Tuning a minibinder against a bacterial PPC domain protein

Our starting design is a 63-residue minibinder that rests its third helix and its tail against a bacterial PPC domain-containing protein, with further contacts from its first helix and the following loop.

The target: MQYTQANIGRIFAVKFDAKEDIIFGLKDLIKKENVRSGVIQLIGALTNTDAVIGPKKKEYPPNPEWWNFNDAKEIIGLGIFAWEGDEPKIHLHAGFGNKKETKLGCIRTKAEVYLTVEGIVQELIDTNITRKLDERYNASLLSFD

The starting design: MSEALRRRGEQMLQDRREFDVTDAVVERARQILAEQRAVGGDLTKDETDLIRMIENFLDHPYY

This is the structural model for those sequences.
């Protein structure tokens, strides 16, 4: 286990309207406010969403299992972001559920709001949290160096 | 955005969903973005959203 200390900086209350994209909106907020690392917590509903619902096999680097839905699903989302160089890198998981099915996955590419999504973005300050590519996993992992 | 370039962008995102992600799909995404940047000009909302989806695919921290 590796860890670092941080303090809570600014807290942003966010509300997404229907047909907005949560990934577009979160990236726009993080860039506009220059939030260098933080936590994202979301509740609401999505439609027209792409996700990765885990690796196809237990291997490294993983090969993603892509999945998408175009009906309406309830969500609870949790994300952690930091910057790799000049780019904000958002790692956002959600549960997606309705009468038809429930999946857990990593939101990718697009995620359209159904009715509303609301949440909190918590800034982490007084810290050196970034993302760095680890080629063993083909993933930009959290780094505290 | 030309009709041909838009179709390539849509097809790249579709292929990514239906096939394993490969270095070839990643390179297609990079080429589409580079070609659009070279041409420039105003984009419609749908064209802007397409470009942002391709960027999100490339920029995601995890495989």
């Amino acid at each position: 286990m590796q860890y670092t200390q941080a303090n809570i900086g600014r807290i942003f209350a966010v509300k997404f309207d229907a047909k907005e994209d949560i990934i577009f909106g979160l990236k726009d907020l993080i860039k506009k406010e220059n939030v260098r690392s933080g936590v994202i917590q979301l509740i609401g509903a999505l439609t027209n969403t792409d996700a990765v619902i885990g690796p196809k096999k237990k291997e490294y680097p993983p090969n993603p299992e892509w999945w998408n839905f175009n009906d309406a699903k309830e969500i609870i989302g949790l994300g952690i972001f930091a910057w790799e160089g000049d780019e904000p890198k958002i790692h956002l998981h959600a549960g997606f559920g309705n009468k038809k099915e429930t999946k857990l996955g990593c939101i990718r590419t697009k995620a359209e709001v159904y009715l509303t999504v609301e949440g909190i973005v918590q800034e982490l300050i007084d810290t050196n949290i970034t993302r760095k590519l680890d080629e063993r996993y083909n993933a930009s992992l959290l780094s505290f160096d | 955005m030309s009709e041909a370039l838009r179709r390539r962008g849509e097809q790249m995102l579709q292929d990514r969903r239906e096939f394993d992600v490969t270095d070839a799909v990643v390179e297609r995404a990079r080429q589409i973005l580079a070609e659009q940047r070279a041409v420039g000009g105003d984009l419609t909302k749908d064209e802007t959203d397409l470009i942002r989806m391709i960027e999100n695919f490339l920029d995601h921290p995890y495989y």

The binder's third helix lies across target F24 and T109, its first helix meets target D50 and W66, and its tail runs past target K89, H91 and R108. All structures here are computed, so every effect on binding is a prediction, not a measurement. Each trial alters the best design so far, which we call the template.

Binder R52, in the third helix, leans on target F24, hydrogen-bonds to its backbone and forms a salt bridge with target D28. How would you describe the impact of R52Y on binding? Negative, the prediction says. The variant has no reliable modelled pose. Tyrosine cannot replace the salt bridge, which may explain the loss.

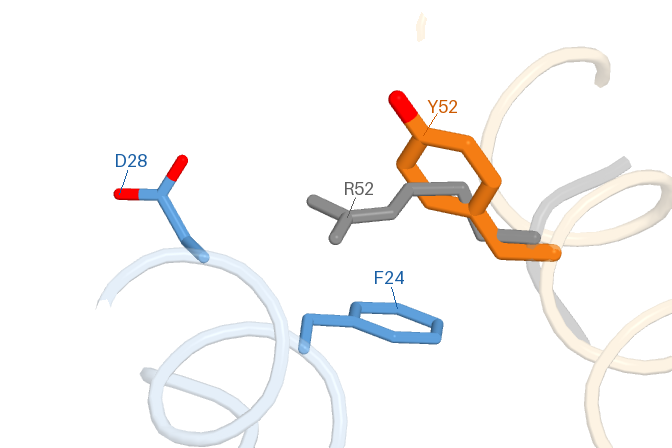
R52Y beside target F24 and D28, with the old side chain gray, the new one orange and target residues blue. These views use one predicted model apiece and draw its polar contacts as dashes; the text follows the consensus of the predictions, so the two can differ.

In the first helix, binder L13 only grazes target T109, while binder R17 pairs with target D50 and sits near the like-charged target K110. How does a variant with L13M and R17K compare with the template in affinity? It is predicted to fall far short, and its placement is uncertain. Lysine may reach the acid less well than arginine, but either swap could be responsible.

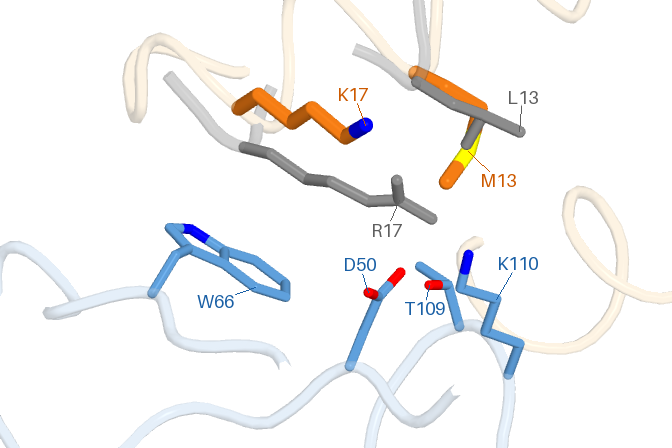
R17K and L13M with target D50, W66, T109 and K110.

In the tail, binder D59 lies near target E87 and makes a backbone hydrogen bond to target K89. Binder Y62 rests against target H91, A139 and L141, its backbone bonded to target R108. With D59G and Y62L together, is the target bound less or more avidly? Far less avidly, we predict, with no dependable pose. Glycine may loosen the tail and leucine may cover less surface, though we cannot separate the two.

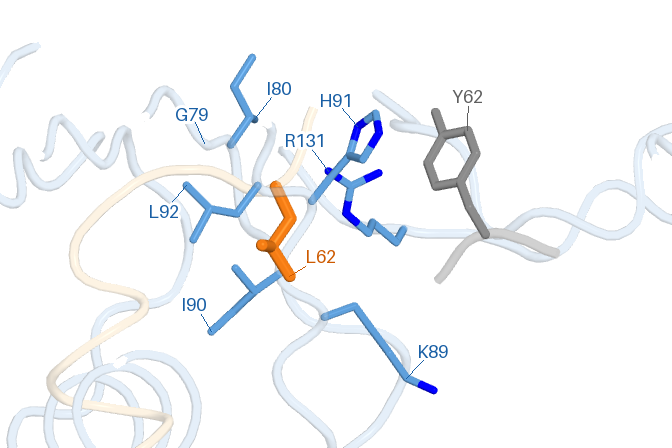
Y62L, laid onto the earlier design's pose, with target residues including K89, I90 and H91.

Binder Y63 ends the chain against target P62 and P64, with backbone hydrogen bonds to target R108 and N138. Does Y63R bind more tightly than the template does? No, it is expected to bind far less tightly, and no convincing pose emerges. Prolines pack well against aromatic rings, so a flexible, charged side chain is probably a poor substitute.

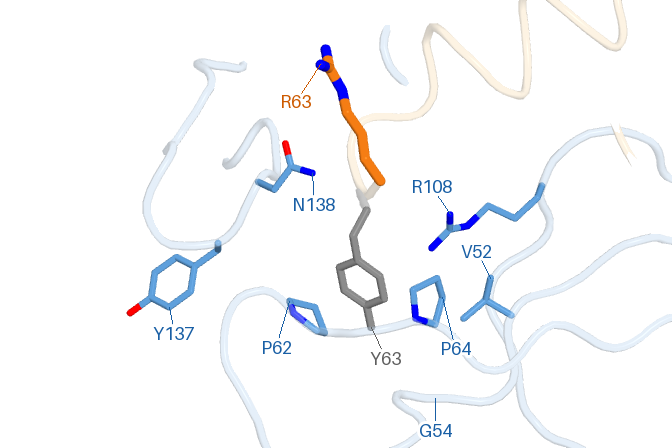
Y63R with target P62, P64, R108 and N138.

Binder M53, in the third helix, touches target F24, T109 and K110, and binder H60, in the tail, touches and hydrogen-bonds to target R108. What impact do M53R and H60K have together? A negligible one, by prediction, so the template stays. Binder R53 keeps target T109 and K110 but loses F24. Binder K60 lies against target C106 and R108, bonding to the latter through its backbone while bringing two positive charges close. Gains and losses may cancel.

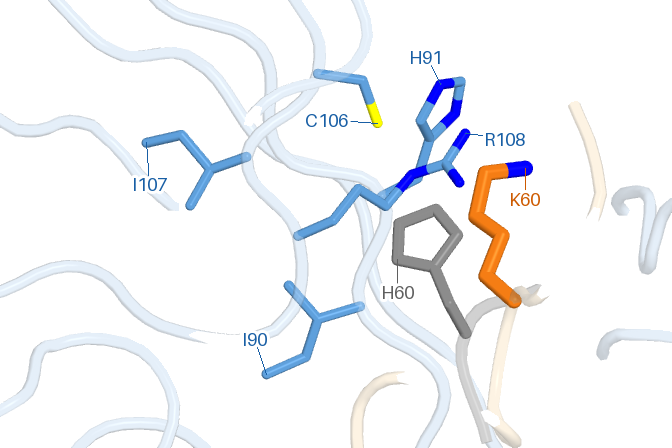
H60K with target H91, C106 and R108.

Return to binder Y63, on target P62 and P64. How does Y63W compare with the template? Its predicted affinity is a close match, and we keep tyrosine. Tryptophan holds both prolines and spreads onto target V52, G54, P55 and A139, but this position's backbone hydrogen bonds disappear, as does the one from binder Y62 to target R108. The wider packing seems only to offset those losses.

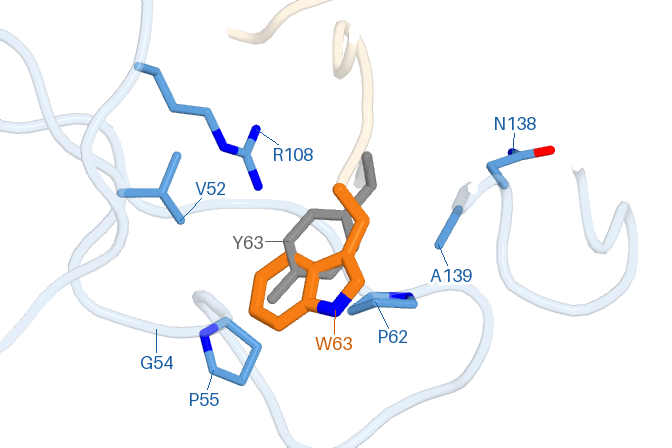
Y63W with target V52, G54, P55, P62 and A139.

Binder N56, in the third helix, hydrogen-bonds to target K27 and to the backbone of target T109, which it also rests against. Would N56H bind less or more avidly? Less avidly, as computed, and without a trustworthy pose. A bulkier ring may be unable to reproduce the amide's hydrogen-bond geometry.

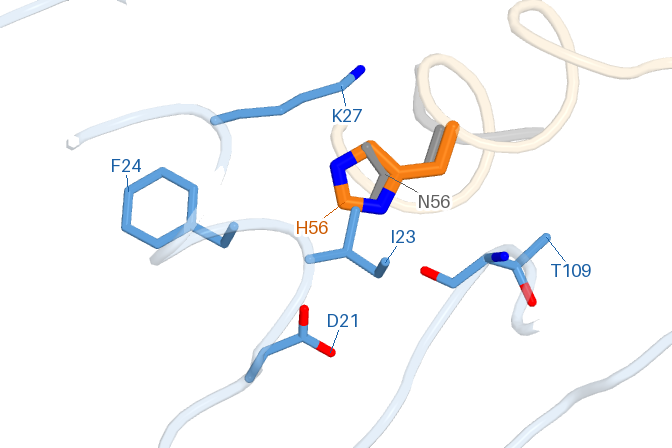
N56H with target F24, K27 and T109.

Binder M53 lies on the patch formed by target F24, T109 and K110. Does M53Y bind more tightly than the template? Yes, it is predicted to, and this variant becomes the template. Tyrosine touches the same residues, so the likely gain is in fit, with a broad, rigid ring covering the patch better than flexible methionine.

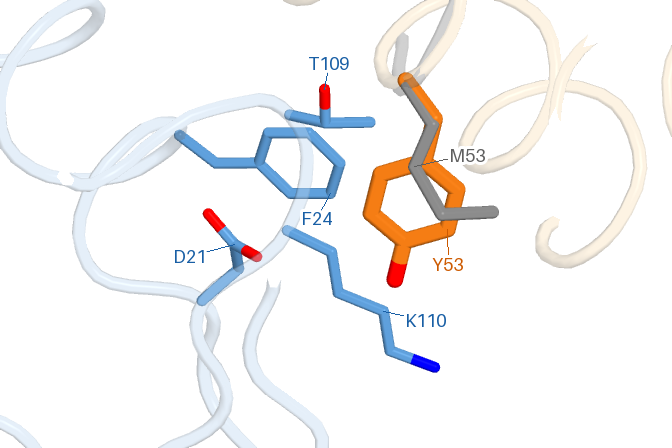
M53Y with target D21, F24, T109 and K110.

In this template, binder H60 hydrogen-bonds to the backbone of target I90, and meets target R108 through packing and its own backbone. How would you describe the impact of H60R? Strongly negative, according to the prediction, with no settled pose. Repulsion from target R108 is conceivable, but lysine was tolerated here alongside M53R, so charge alone is an incomplete explanation.

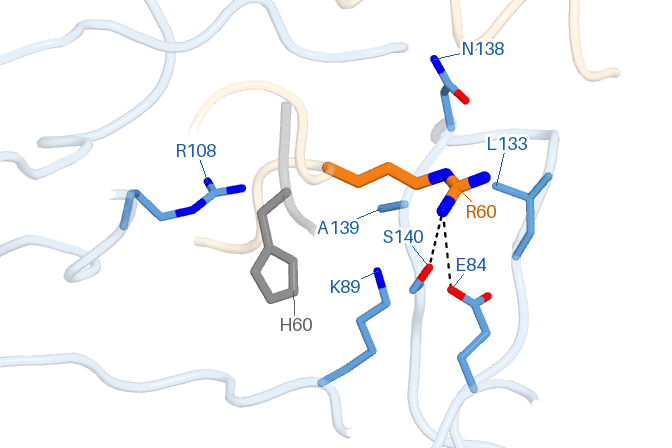
H60R with target K89, R108 and S140.

Binder Y53 now covers target F24, T109 and K110. Where does Y53N stand against the template? Far below it in predicted affinity, and the variant cannot be placed with confidence. Short, polar asparagine probably leaves much of the patch uncovered.

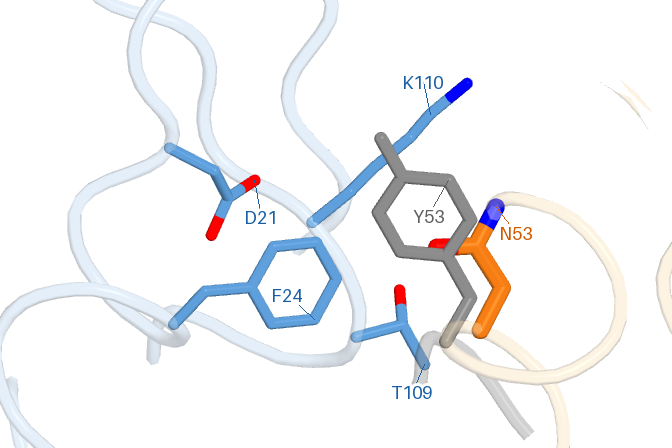
Y53N with target D21, F24, T109 and K110.

Stay with binder Y53 on that same patch. Does Y53W bind less or more avidly? About equally, as modelled, so tyrosine stays. Tryptophan keeps the packing and adds a hydrogen bond to target D21 with no clear benefit. This suggests that a large aromatic face is what matters most here.

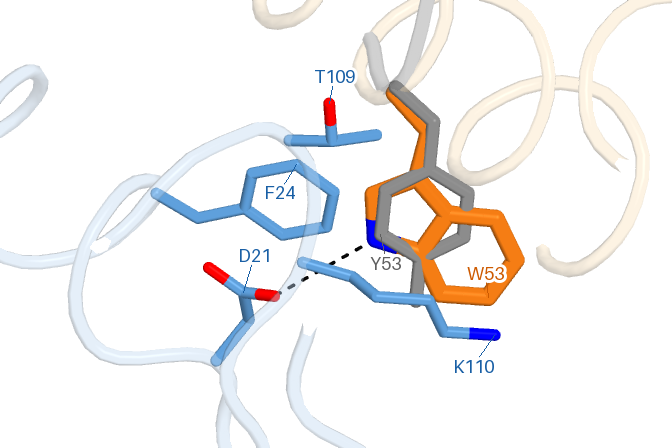
Y53W with target D21, F24, T109 and K110.

Binder N56 still links target K27 to the backbone of target T109. Does N56D tighten binding? No, the computed binding is far weaker, with no reliable pose. Aspartate might pair with the lysine, but it cannot donate a hydrogen bond as asparagine does, and its charge is costly to shield from water. Taken with the histidine result, this points to a need for the neutral amide.

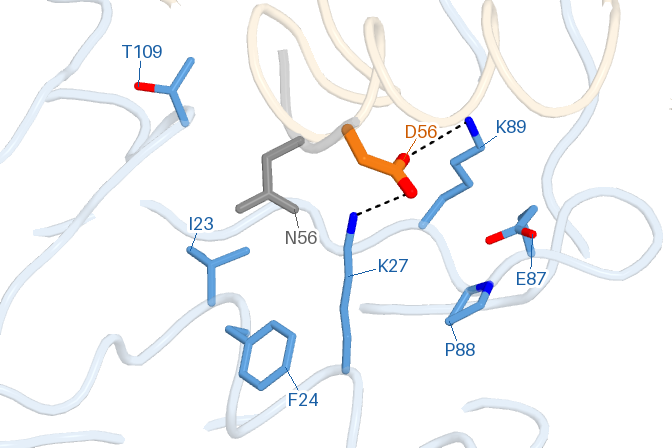
N56D with target K27, E87, K89 and T109.

In the current template, binder D59 forms a salt bridge with target K27 and touches target K89. What does D59Y do to binding? The predicted effect is strongly negative, and the pose is left uncertain. Removing a negative charge beside these lysines is a plausible cause.

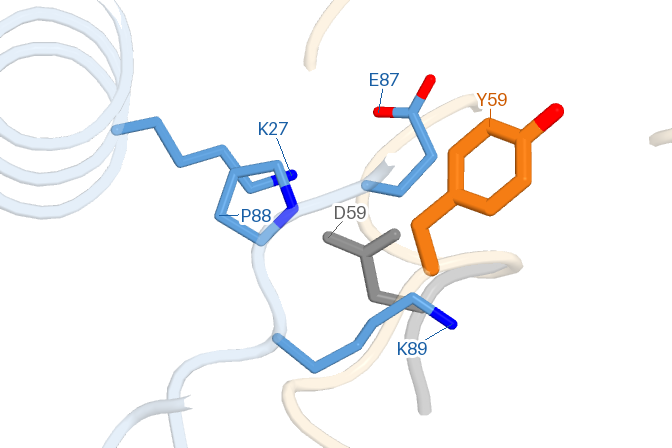
D59Y, laid onto the earlier design's pose, with target K27, E87, P88 and K89.

Binder Y63 now nestles against target V52, G54, P55, P62 and P64, its backbone bonded to target R108. How does Y63Q measure up to the template? It falls far short in predicted affinity. Glutamine keeps the backbone bond and touches target A139, but gives up the proline-rich surface. As with arginine, the missing ring seems to be the problem.

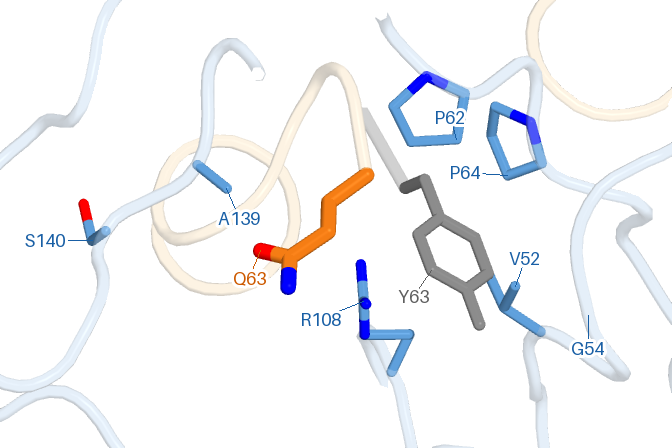
Y63Q with target V52, P62, P64, R108 and A139.

Back in the first helix, binder R16 makes a salt bridge with target D50 and leans on target W66. Is R16A a less or more avid binder? More avid, by prediction, and the swap joins the template. Alanine makes no lasting target contact, but binder R17 now packs against target D50. Perhaps the neighbouring arginines were competing for one acid, and removing one lets the other settle.

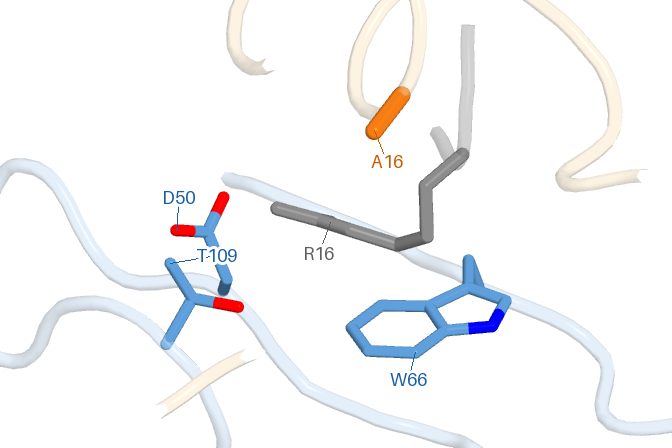
R16A with target D50, W66 and T109.

Binder T48, in the third helix, has no persistent target contact, while binder H60 hydrogen-bonds to the backbone of target I90 and both touches and bonds to target R108. Do T48E and H60R together give tighter binding? Yes, tighter as modelled, and both are carried forward. Binder E48 also lacks a steady contact, and binder R60 bonds through its backbone to target S140. Binder D59 trades its backbone bond to target K89 for a salt bridge, and binder Y62 and Y63 gain packing on target C106 and V52, respectively. Meanwhile binder N56 loses its bond to target T109, and binder P61 leaves target R131. The tail appears to reseat itself. Yet H60R alone fared badly before R16A was present, and the contacts do not tell us whether T48E, R16A or both account for the reversal.

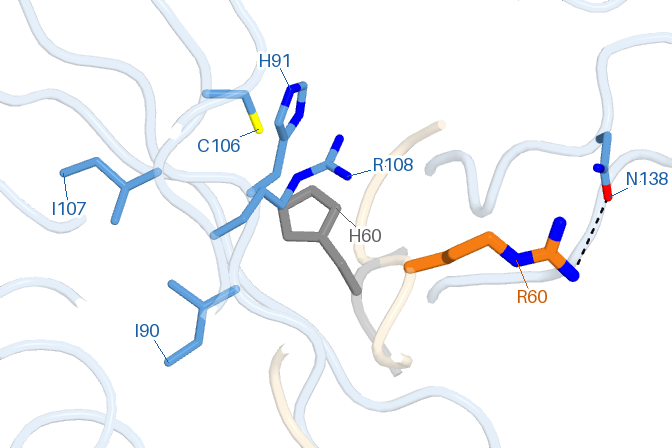
H60R with target I90, H91, C106 and R108.

Binder D59 now forms salt bridges with target K27 and K89. How would you describe the impact of D59I? Strongly negative, the prediction says. Isoleucine makes a backbone bond to target R108, and binder N56 regains its bond to target T109. However, the salt bridges vanish, binder R60 loses target S140, and binder Y62 loses target C106. Like tyrosine, isoleucine lacks the charge that probably anchors the tail.

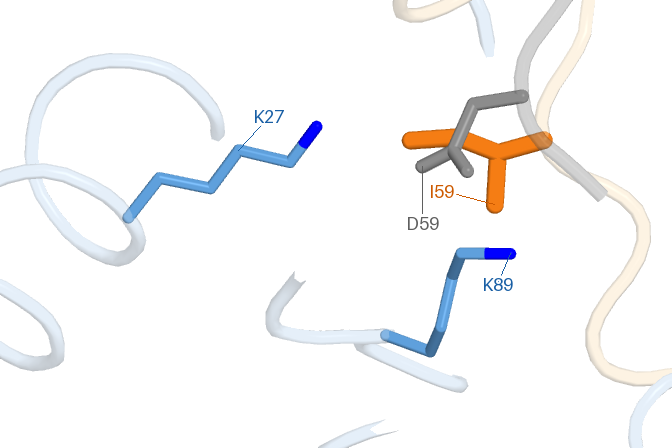
D59I with target K27 and K89.

The best design overall carries R16A, T48E, M53Y and H60R. It is predicted to bind far better than the start, and its interface is modelled with confidence.

Its sequence: MSEALRRRGEQMLQDAREFDVTDAVVERARQILAEQRAVGGDLTKDEEDLIRYIENFLDRPYY

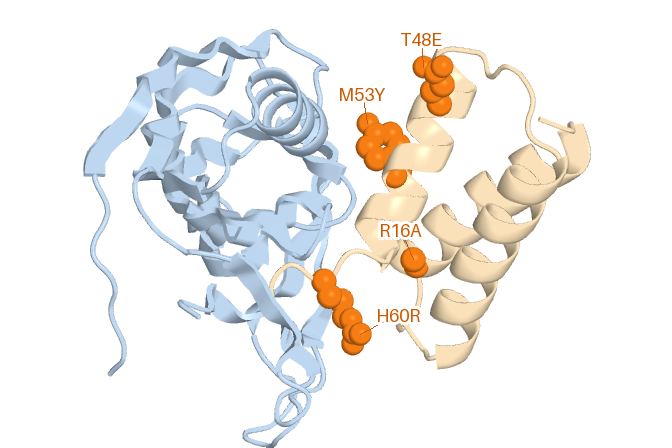
The whole final complex, with the target pale blue, the binder pale orange and side chains that differ from the start as orange spheres.

What, then, does this target want from a binder? The predictions favor a large aromatic side chain, tyrosine or tryptophan, at binder position 53 over target F24, T109 and K110, and another at binder position 63 against the target's prolines. They favor asparagine at binder position 56 and aspartate at 59, beside target K27 and, for the acid, K89. They also favor keeping binder R52 opposite target D28. Binder R17 and Y62 look worth preserving, though each was changed only alongside another swap.

At binder position 16, small alanine is preferred to arginine, so a salt bridge is not always an asset. Binder R60 is supported only in company with A16 and E48. Above all, the predictions argue against replacing the aromatic anchors with smaller polar side chains, or adding a charge at binder position 56 or 63, or removing the one at 59.